Side-chain swaps in a minibinder against a SnoaL-like protein

The starting design is a 68-residue helical minibinder that lays its third helix and C-terminal tail against a SnoaL-like protein from Micromonosporaceae. The structures here are predictions, and every judgement of binding is inferred from them rather than measured.

Target sequence: METLTADRLAIADVVNRYFMAIDSRDWDRLRGCFTDDVEGIYEGVRVAGGIDRIMAFFTGRSPVRFPLEIVDLRASMHFIGNHFAEVTGDRAVAQTYAQAHLIDRPATGPRMRTRGLRYLDELVRVDGRWLISRREHVLDWMRRDELLVAPAAAD

Starting binder: DLMEYLTEKAVDRLADILDEEELEEFAEAFSQVAEANKEELESMDEEELEELYEEMFYQMKFQFMHIF

Backbone model:
């Protein structure tokens, strides 16, 4: 039986692993953050039911009828701020404030947008590990930022 | 024309979020997807069309805005 402090640290850890994995496009590590039956809700819209569908959503390979043009995202960095978790046995709820910095490549040159976000998560303990079972994403604000220096291309 | 109408509707929904250049980029991308599916979209009744349009709109919105 884990202590409350240990549980809170483990929950913060899986939330941080999500952000590190998504920004580095480490899809195997990203998949490991969620239960198999995870539910994803973004901006009030159910974007996924189950791990395969939420991974399709994250990779831009959604199984919808329409071909999607993958936007050329040069870099992303998510920074978390406030984080709070309430643990009840093998279940938890958590809220995380985040800012995301997204740099892409429109025809006019590199562009950055910054998003102010809240993640509202439900988690369950499975075989001694905390996993996200419901991920809700709320966009609170967004702004454009001028880039003086952009990430270098891969070569 | 239906494809133009759907594109204008989608652009209008993002007008308060995106600037003029971003709206033009989104409009071009949305128009390409709509045209690629023209036969299917034109064959649908109103309810089918609305469901598919909403799915297409949100999928494209989230991908265009890098929402994940």
């Amino acid at each position: 039986m884990e202590t409350l402090t240990a549980d809170r640290l483990a929950i913060a850890d899986v939330v941080n692993r999500y952000f590190m994995a998504i920004d580095s496009r480490d899809w195997d590590r990203l998949r490991g953050c969620f239960t198999d039956d995870v539910e994803g809700i973004y901006e009030g819209v159910r974007v996924a039911g189950g791990i395969d569908r939420i991974m399709a959503f994250f990779t831009g390979r959604s199984p919808v009828r329409f071909p999607l043009e993958i936007v050329d995202l040069r870099a992303s960095m998510h920074f978390i701020g406030n984080h709070f978790a309430e643990v009840t046995g093998d279940r938890a709820v958590a809220q995380t404030y985040a800012q995301a910095h997204l740099i892409d490549r429109p025809a006019t040159g590199p562009r950055m947008r910054t998003r102010g976000l809240r993640y509202l998560d439900e988690l369950v303990r499975v075989d001694g590990r905390w996993l996200i079972s419901r991920r809700e994403h709320v966009l609170d604000w967004m702004r454009r930022d001028e880039l003086l220096v952009a990430p270098a291309a891969a070569d | 024309d239906l494809m133009e109408y759907l594109t204008e509707k989608a652009v209008d929904r993002l007008a308060d979020i995106l600037d003029e250049e971003e709206l033009e980029e989104f409009a071009e991308a949305f128009s390409q997807v709509a045209e690629a599916n023209k036969e299917e979209l034109e064959s649908m009744d109103e309810e089918e069309l609305e469901e598919l349009y909403e799915e297409m709109f949100y999928q494209m919105k989230f991908q265009f805005m890098h929402i994940f």

On the third helix, binder Phe62 lies against target Tyr42, Val45, Val47 and Phe57. In the tail, His66 hydrogen-bonds to target Asp104, and Phe68 sits among target Ile22, Phe58, Leu73, His78 and Leu102. Binder Asp19, Glu22 and Glu25 form salt bridges with a group of target arginines, Arg111, Arg113 and Arg144. Each variant is compared with the template, the best design up to that point, and swaps always refer to the binder.

The E22I/F68Y variant is a poorer predicted binder than the starting design. Isoleucine cannot replace the salt bridges from Glu22 to target Arg113 and Arg144. Tyr68 keeps its backbone hydrogen bonds to target Tyr18 and Tyr42 but loses touch with Leu73, His78 and Leu102. Either change could be responsible.

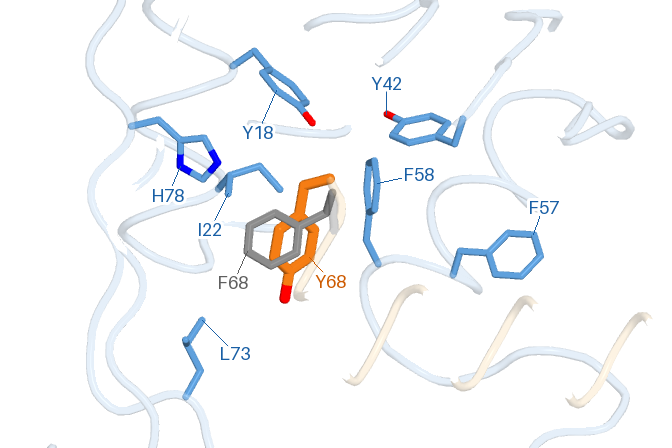
F68Y near target Tyr18, Ile22, Phe58 and His78, with the old side chain gray, the new one orange and target residues blue. Each close-up shows one of several predicted models, with close polar atoms joined by dashes; some don't hold up in repeat predictions, and the text doesn't count them.

I17M/Q59A gives a predicted gain and becomes the template. Gln59 hydrogen-bonded to target Ser62, whereas Ala59 rests against target Phe57 and Phe66. Met17, like the isoleucine before it, only grazes the target. A small side chain at 59 may let the helix settle closer, and binder Glu55 now pairs with target Arg53, although neither swap is tested alone.

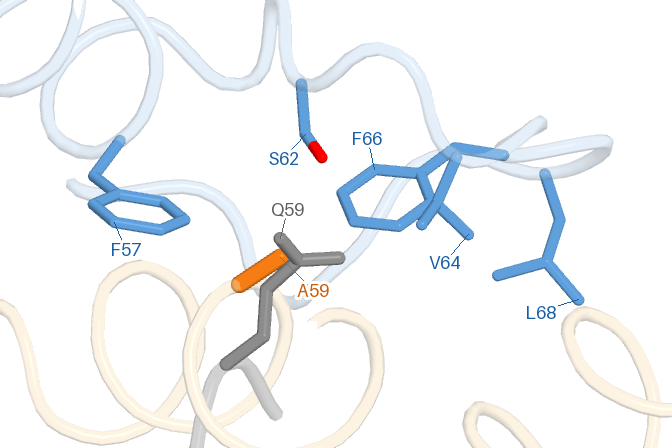
Q59A beside target Phe57, Ser62, Phe66 and Leu68.

L18Y/E22R brings a large predicted loss. Tyr18 of the binder reaches target Met142, but Arg22 gives up the salt bridges to target Arg111, Arg113 and Arg144 and puts a positive charge next to Arg113. Repulsion is a plausible cause. The hydrogen bond from binder His66 to target Asp104 also disappears.

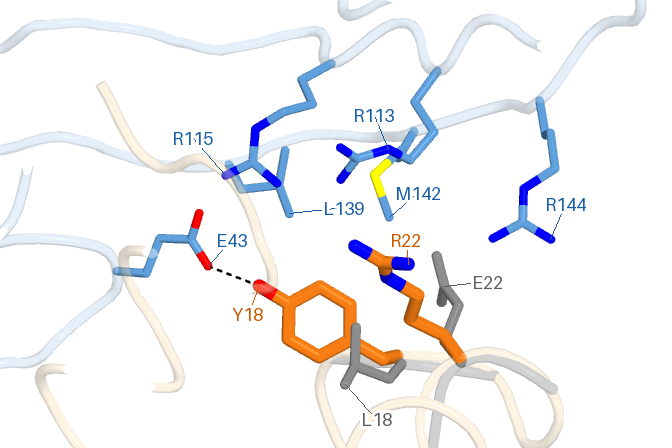
E22R and L18Y near target Arg113, Met142 and Arg144, with the old binder laid onto the new pose.

F62I/I67Y is expected to be a much weaker binder. In the template, Phe62 meets target Tyr42, Phe57 and Phe58, and Ile67 lies against target Tyr42 and Glu43. The variant cannot be placed reliably, so its contacts are unknown. Losing a ring from an aromatic cluster could matter, as could the added bulk at 67.

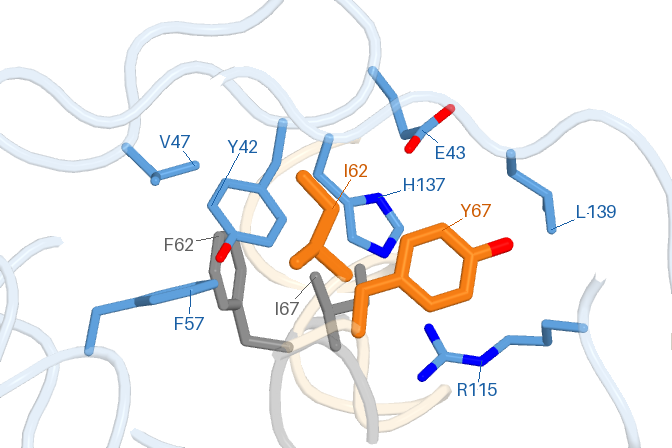
I67Y and F62I with target Tyr42, Glu43, Val47 and Phe57.

M56T/K61H is expected to hurt. Met56 leaned on target Val64, while the shorter threonine only brushes target Phe66. Histidine, usually uncharged, loses the salt bridge from Lys61 to target Glu43 and offers little in return. Both positions on the third helix thus give up an interaction without a firm replacement.

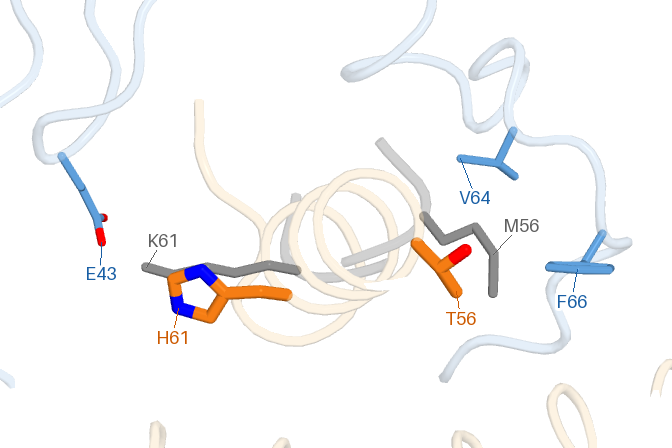
M56T and K61H near target Glu43, Val64 and Phe66.

With F62S/F64W, the predicted loss is large. Serine removes the ring that met the target's aromatic cluster, and tryptophan enlarges a residue that touched target Val71 and made a backbone hydrogen bond to Arg113. The modelled placement is too uncertain to show what either new residue does.

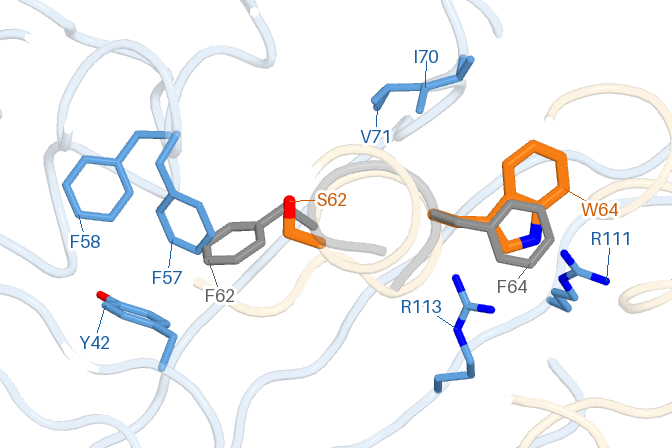
F64W and F62S with target Tyr42, Phe57, Phe58, Val71 and Arg113.

E21R/F62H is a far poorer predicted binder. Glu21 hydrogen-bonded to target Thr108, and arginine reverses its charge near a basic surface. Histidine keeps a ring at 62, but a smaller, more polar one that may suit the hydrophobic cluster badly. Again no trustworthy arrangement emerges, so these explanations rest on chemistry alone.

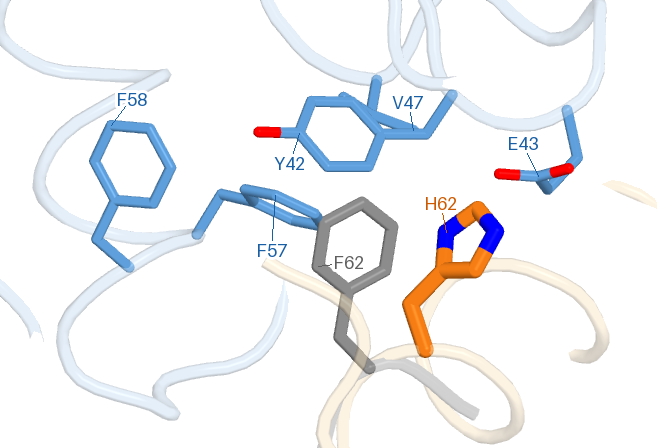
F62H beside target Tyr42, Val47, Phe57 and Phe58.

L52F/Y58I is expected to help, and both swaps are carried forward. Phe52 makes firm contact with target Val64, which leucine scarcely reached. Ile58 keeps the tyrosine's contact with target Val45 and adds target Phe57. The gain may reflect a closer hydrophobic fit at either position or both.

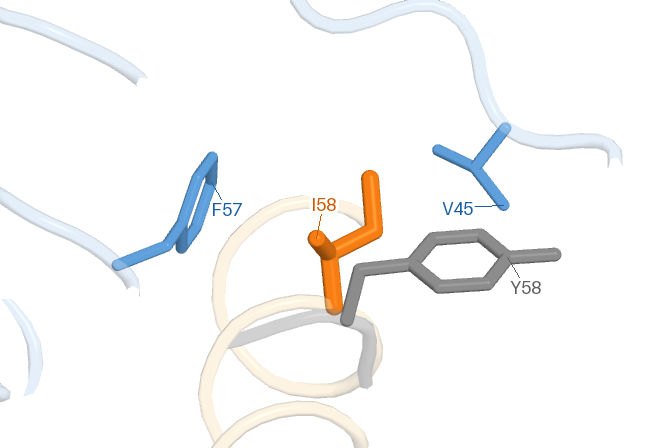
Y58I next to target Val45 and Phe57.

K61F/F68Q is a better predicted binder and takes over as the template. Phe61 trades the salt bridge to target Glu43 for packing against Tyr42, Glu43 and Val45. Gln68 loses the ring's contacts with target Phe58, Leu73 and Leu102, but stays beside Ile22 and His78 and hydrogen-bonds to Ser76. This suggests that the pocket can accommodate an amide with a polar partner, though Phe61 could account for the gain.

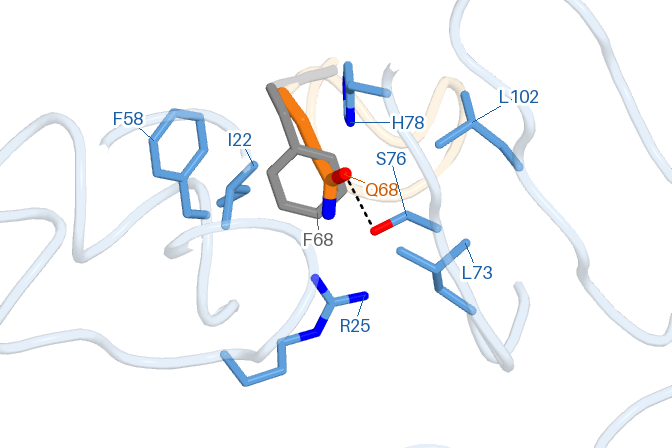
F68Q among target Ile22, Phe58, Leu73, Ser76, His78 and Leu102.

E55R/H66L is expected to hurt badly. Glu55 paired with target Arg53 and lay against target Phe57 and Pro63, whereas arginine loses the bridge and only skims Pro63 and Val64. Leu66 finds hydrophobic neighbours in target Val71, Leu73 and Leu102 but cannot hydrogen-bond to Asp104. The new packing apparently fails to repay the lost polar interactions.

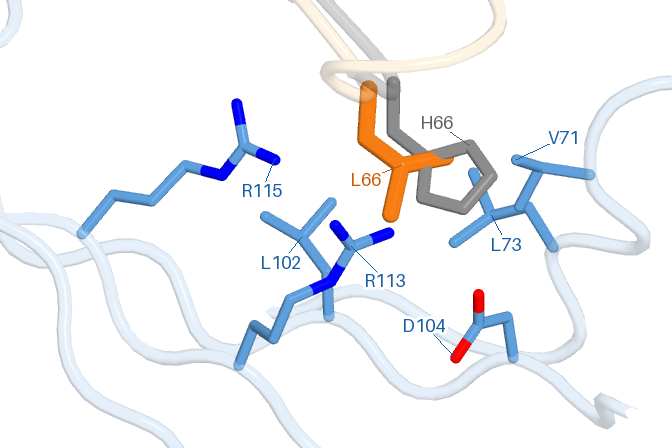
H66L near target Val71, Leu73, Leu102 and Asp104.

For E22A/F57H the result is a predicted loss. Alanine removes the salt bridges to target Arg113 and Arg144, and histidine makes only slight contact with target Val45, which binder Phe57 had covered. Binder Glu21 and Glu25 pick up bridges to target arginines, seemingly without making up the difference.

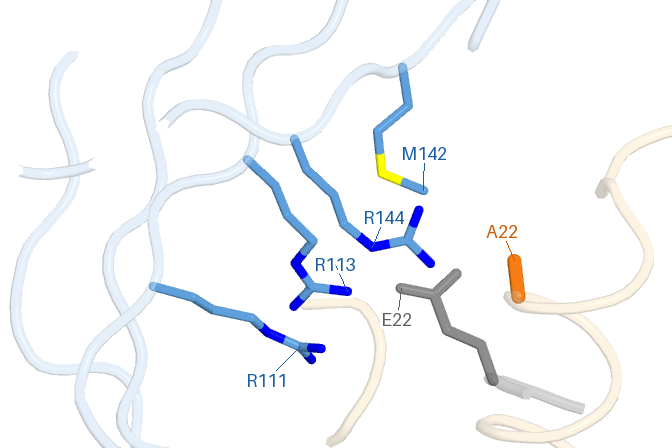
E22A facing target Arg111, Arg113, Met142 and Arg144.

D19E/Q68M is expected to be a weaker binder. Glu19 has the same charge as aspartate, yet does not keep its salt bridge to target Arg144. Met68 adds contact with target Leu73 and a backbone hydrogen bond to Tyr119, but lacks the glutamine's hydrogen bond to Ser76. Binder Glu22 also loses its bridge to target Arg113.

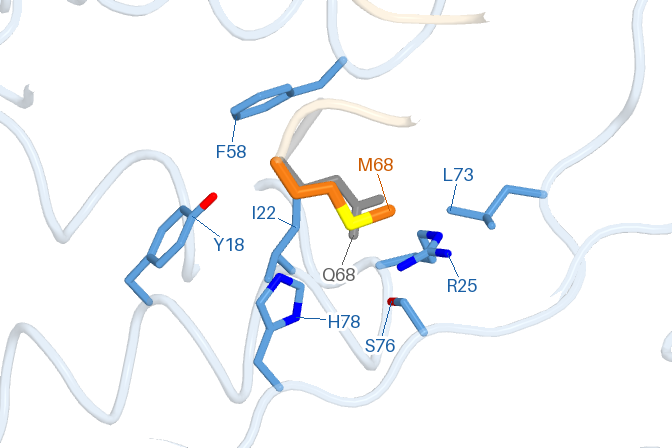
Q68M among target Tyr18, Ile22, Leu73, Ser76 and His78.

E55D/F64Y produces a large predicted loss. Asp55 still pairs with target Arg53, but the shorter chain no longer lies against target Phe57 and Pro63. Tyr64 gains a backbone hydrogen bond to target Arg113 while leaving Ile70. Lost packing may contribute, though these modest changes do not fully explain so steep a drop.

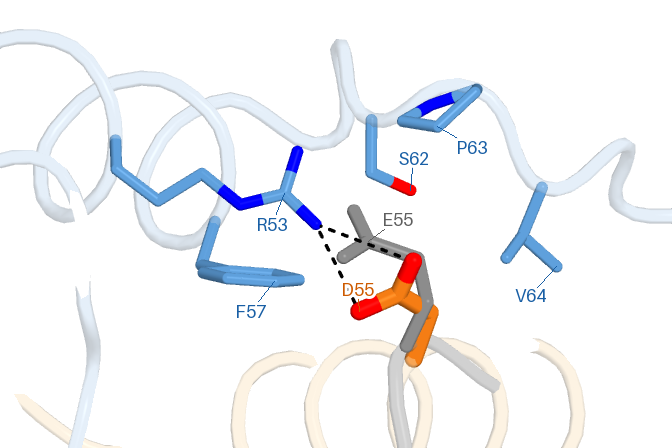
E55D beside target Arg53, Phe57 and Pro63.

The L18F/F62M variant is a poorer predicted binder. Phe18 adds contacts with target Leu139 and Met142. Met62 still reaches target Tyr42 and Phe57 but misses Val47 and Phe58, and neighbouring binder Gln63 loses its hydrogen bond to the backbone of target Phe57. A flexible chain probably fills this site less completely than a flat ring.

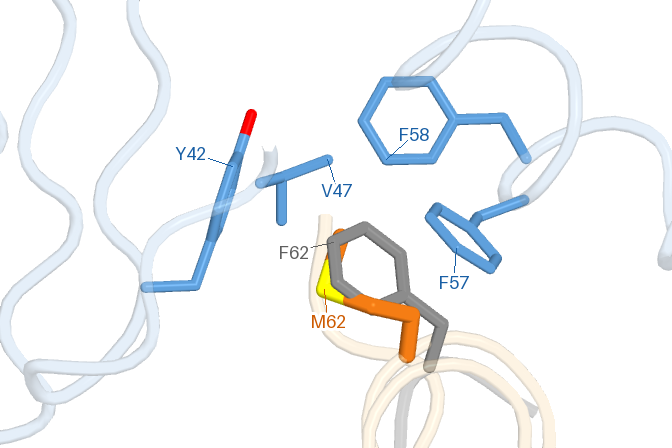
F62M with target Tyr42, Val47, Phe57 and Phe58.

A29K/M60L leaves predicted binding about the same, and the template stays. Lys29 reaches target Leu68, where alanine had only a faint contact with Ile70. Leu60 keeps the methionine's contact with target Phe66 but loses Ile70. The swaps may each be neutral, or they may offset one another.

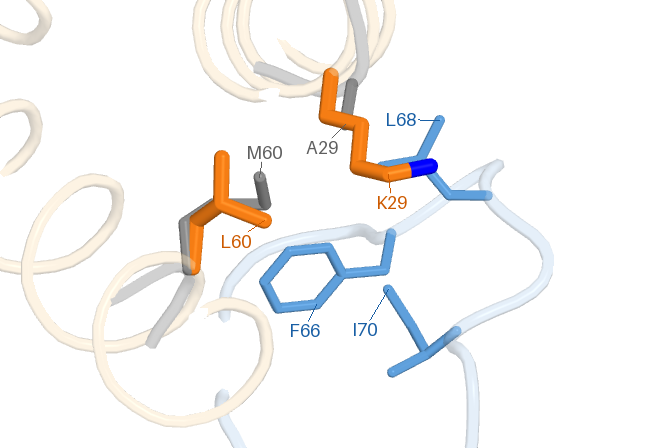
M60L and A29K near target Phe66, Leu68 and Ile70.

D19E/E55Y is expected to hurt. Glu19 again fails to hold target Arg144. Tyr55 spreads over target Arg53, Phe57, Ser62, Pro63 and Val64, but cannot form the glutamate's salt bridge to Arg53. Broader contact at 55 does not appear to compensate for the missing charge pairs.

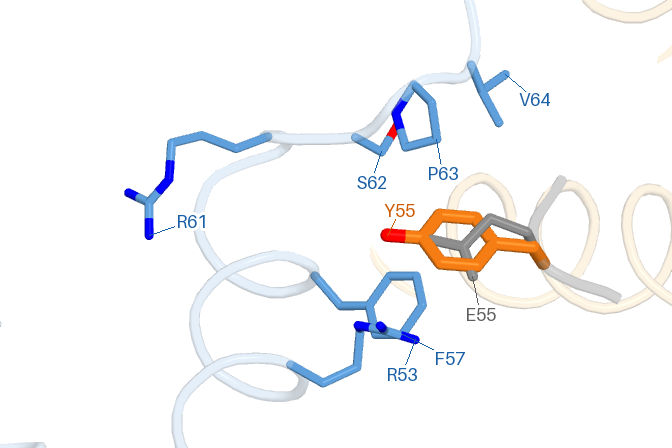
E55Y against target Arg53, Phe57, Ser62, Pro63 and Val64.

E25F/F62M is expected to be a far weaker binder. Glu25 was only loosely near target Arg111, and phenylalanine finds no lasting partner. Met62 once more misses target Val47 and Phe58, while binder Ile58 slips off target Val45. The drop is steeper than with L18F/F62M, so the accompanying swap seems to matter, perhaps because Phe25 is left exposed.

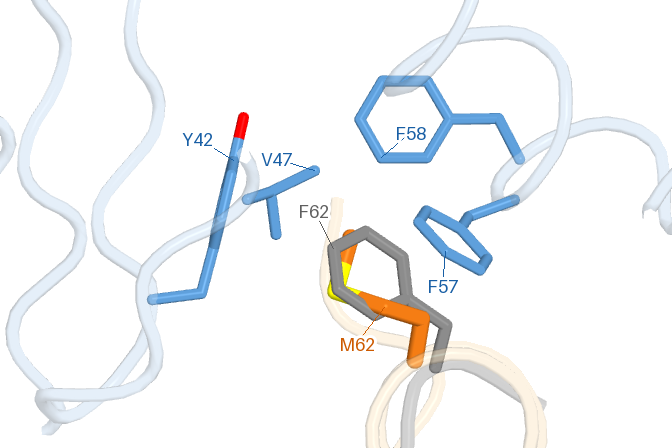
F62M in this variant, shown with target Tyr42, Val47, Phe57 and Phe58.

R13M/F57I also carries a large predicted loss. Arg13 and Phe57 of the binder both lay near target Val45, the arginine only marginally, and neither replacement keeps a steady contact. Binder Phe61 loses Val45 too, and Met17 leaves target Leu139. The ring at 57 may help hold this edge of the interface together.

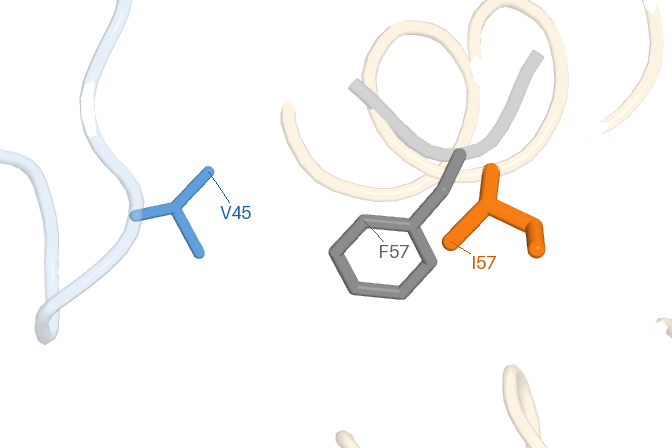
F57I near target Val45.

The best design is therefore the template formed by I17M/Q59A, L52F/Y58I and K61F/F68Q. It is a far better predicted binder than the starting design, and its interface is modelled with confidence.

Final binder: DLMEYLTEKAVDRLADMLDEEELEEFAEAFSQVAEANKEELESMDEEELEEFYEEMFIAMFFQFMHIQ

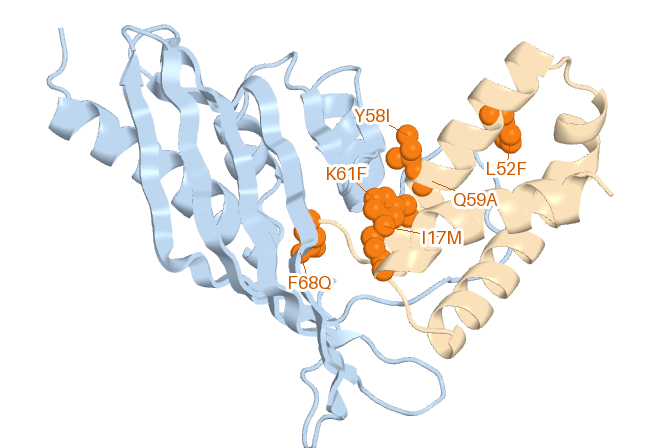
The final complex, with the target pale blue, the binder pale orange and the side chains that differ from the start as orange spheres.

Because the swaps come in pairs, preferences at single positions remain inferences. The predictions favor a largely hydrophobic third helix, centred on Phe62 against target Tyr42, Val47, Phe57 and Phe58. Every variant replacing that ring fares worse. Around it they favor phenylalanines at binder positions 57 and 61 and isoleucine at 58 to cover target Val45, a small alanine at 59, and Phe52, Met56 and Phe64 against the target loop bearing Val64 and Ile70.

They also favor polar side chains matched to particular partners: Asp19 and Glu22 for target Arg144 and Arg113, Glu55 for target Arg53, His66 for target Asp104, and Gln68 for target Ser76. They disfavor removing or reversing those acidic charges, changing the side-chain length of the acids at 19 and 55, enlarging the ring at 64, and trading the tail's hydrogen bonds for hydrophobic contact alone.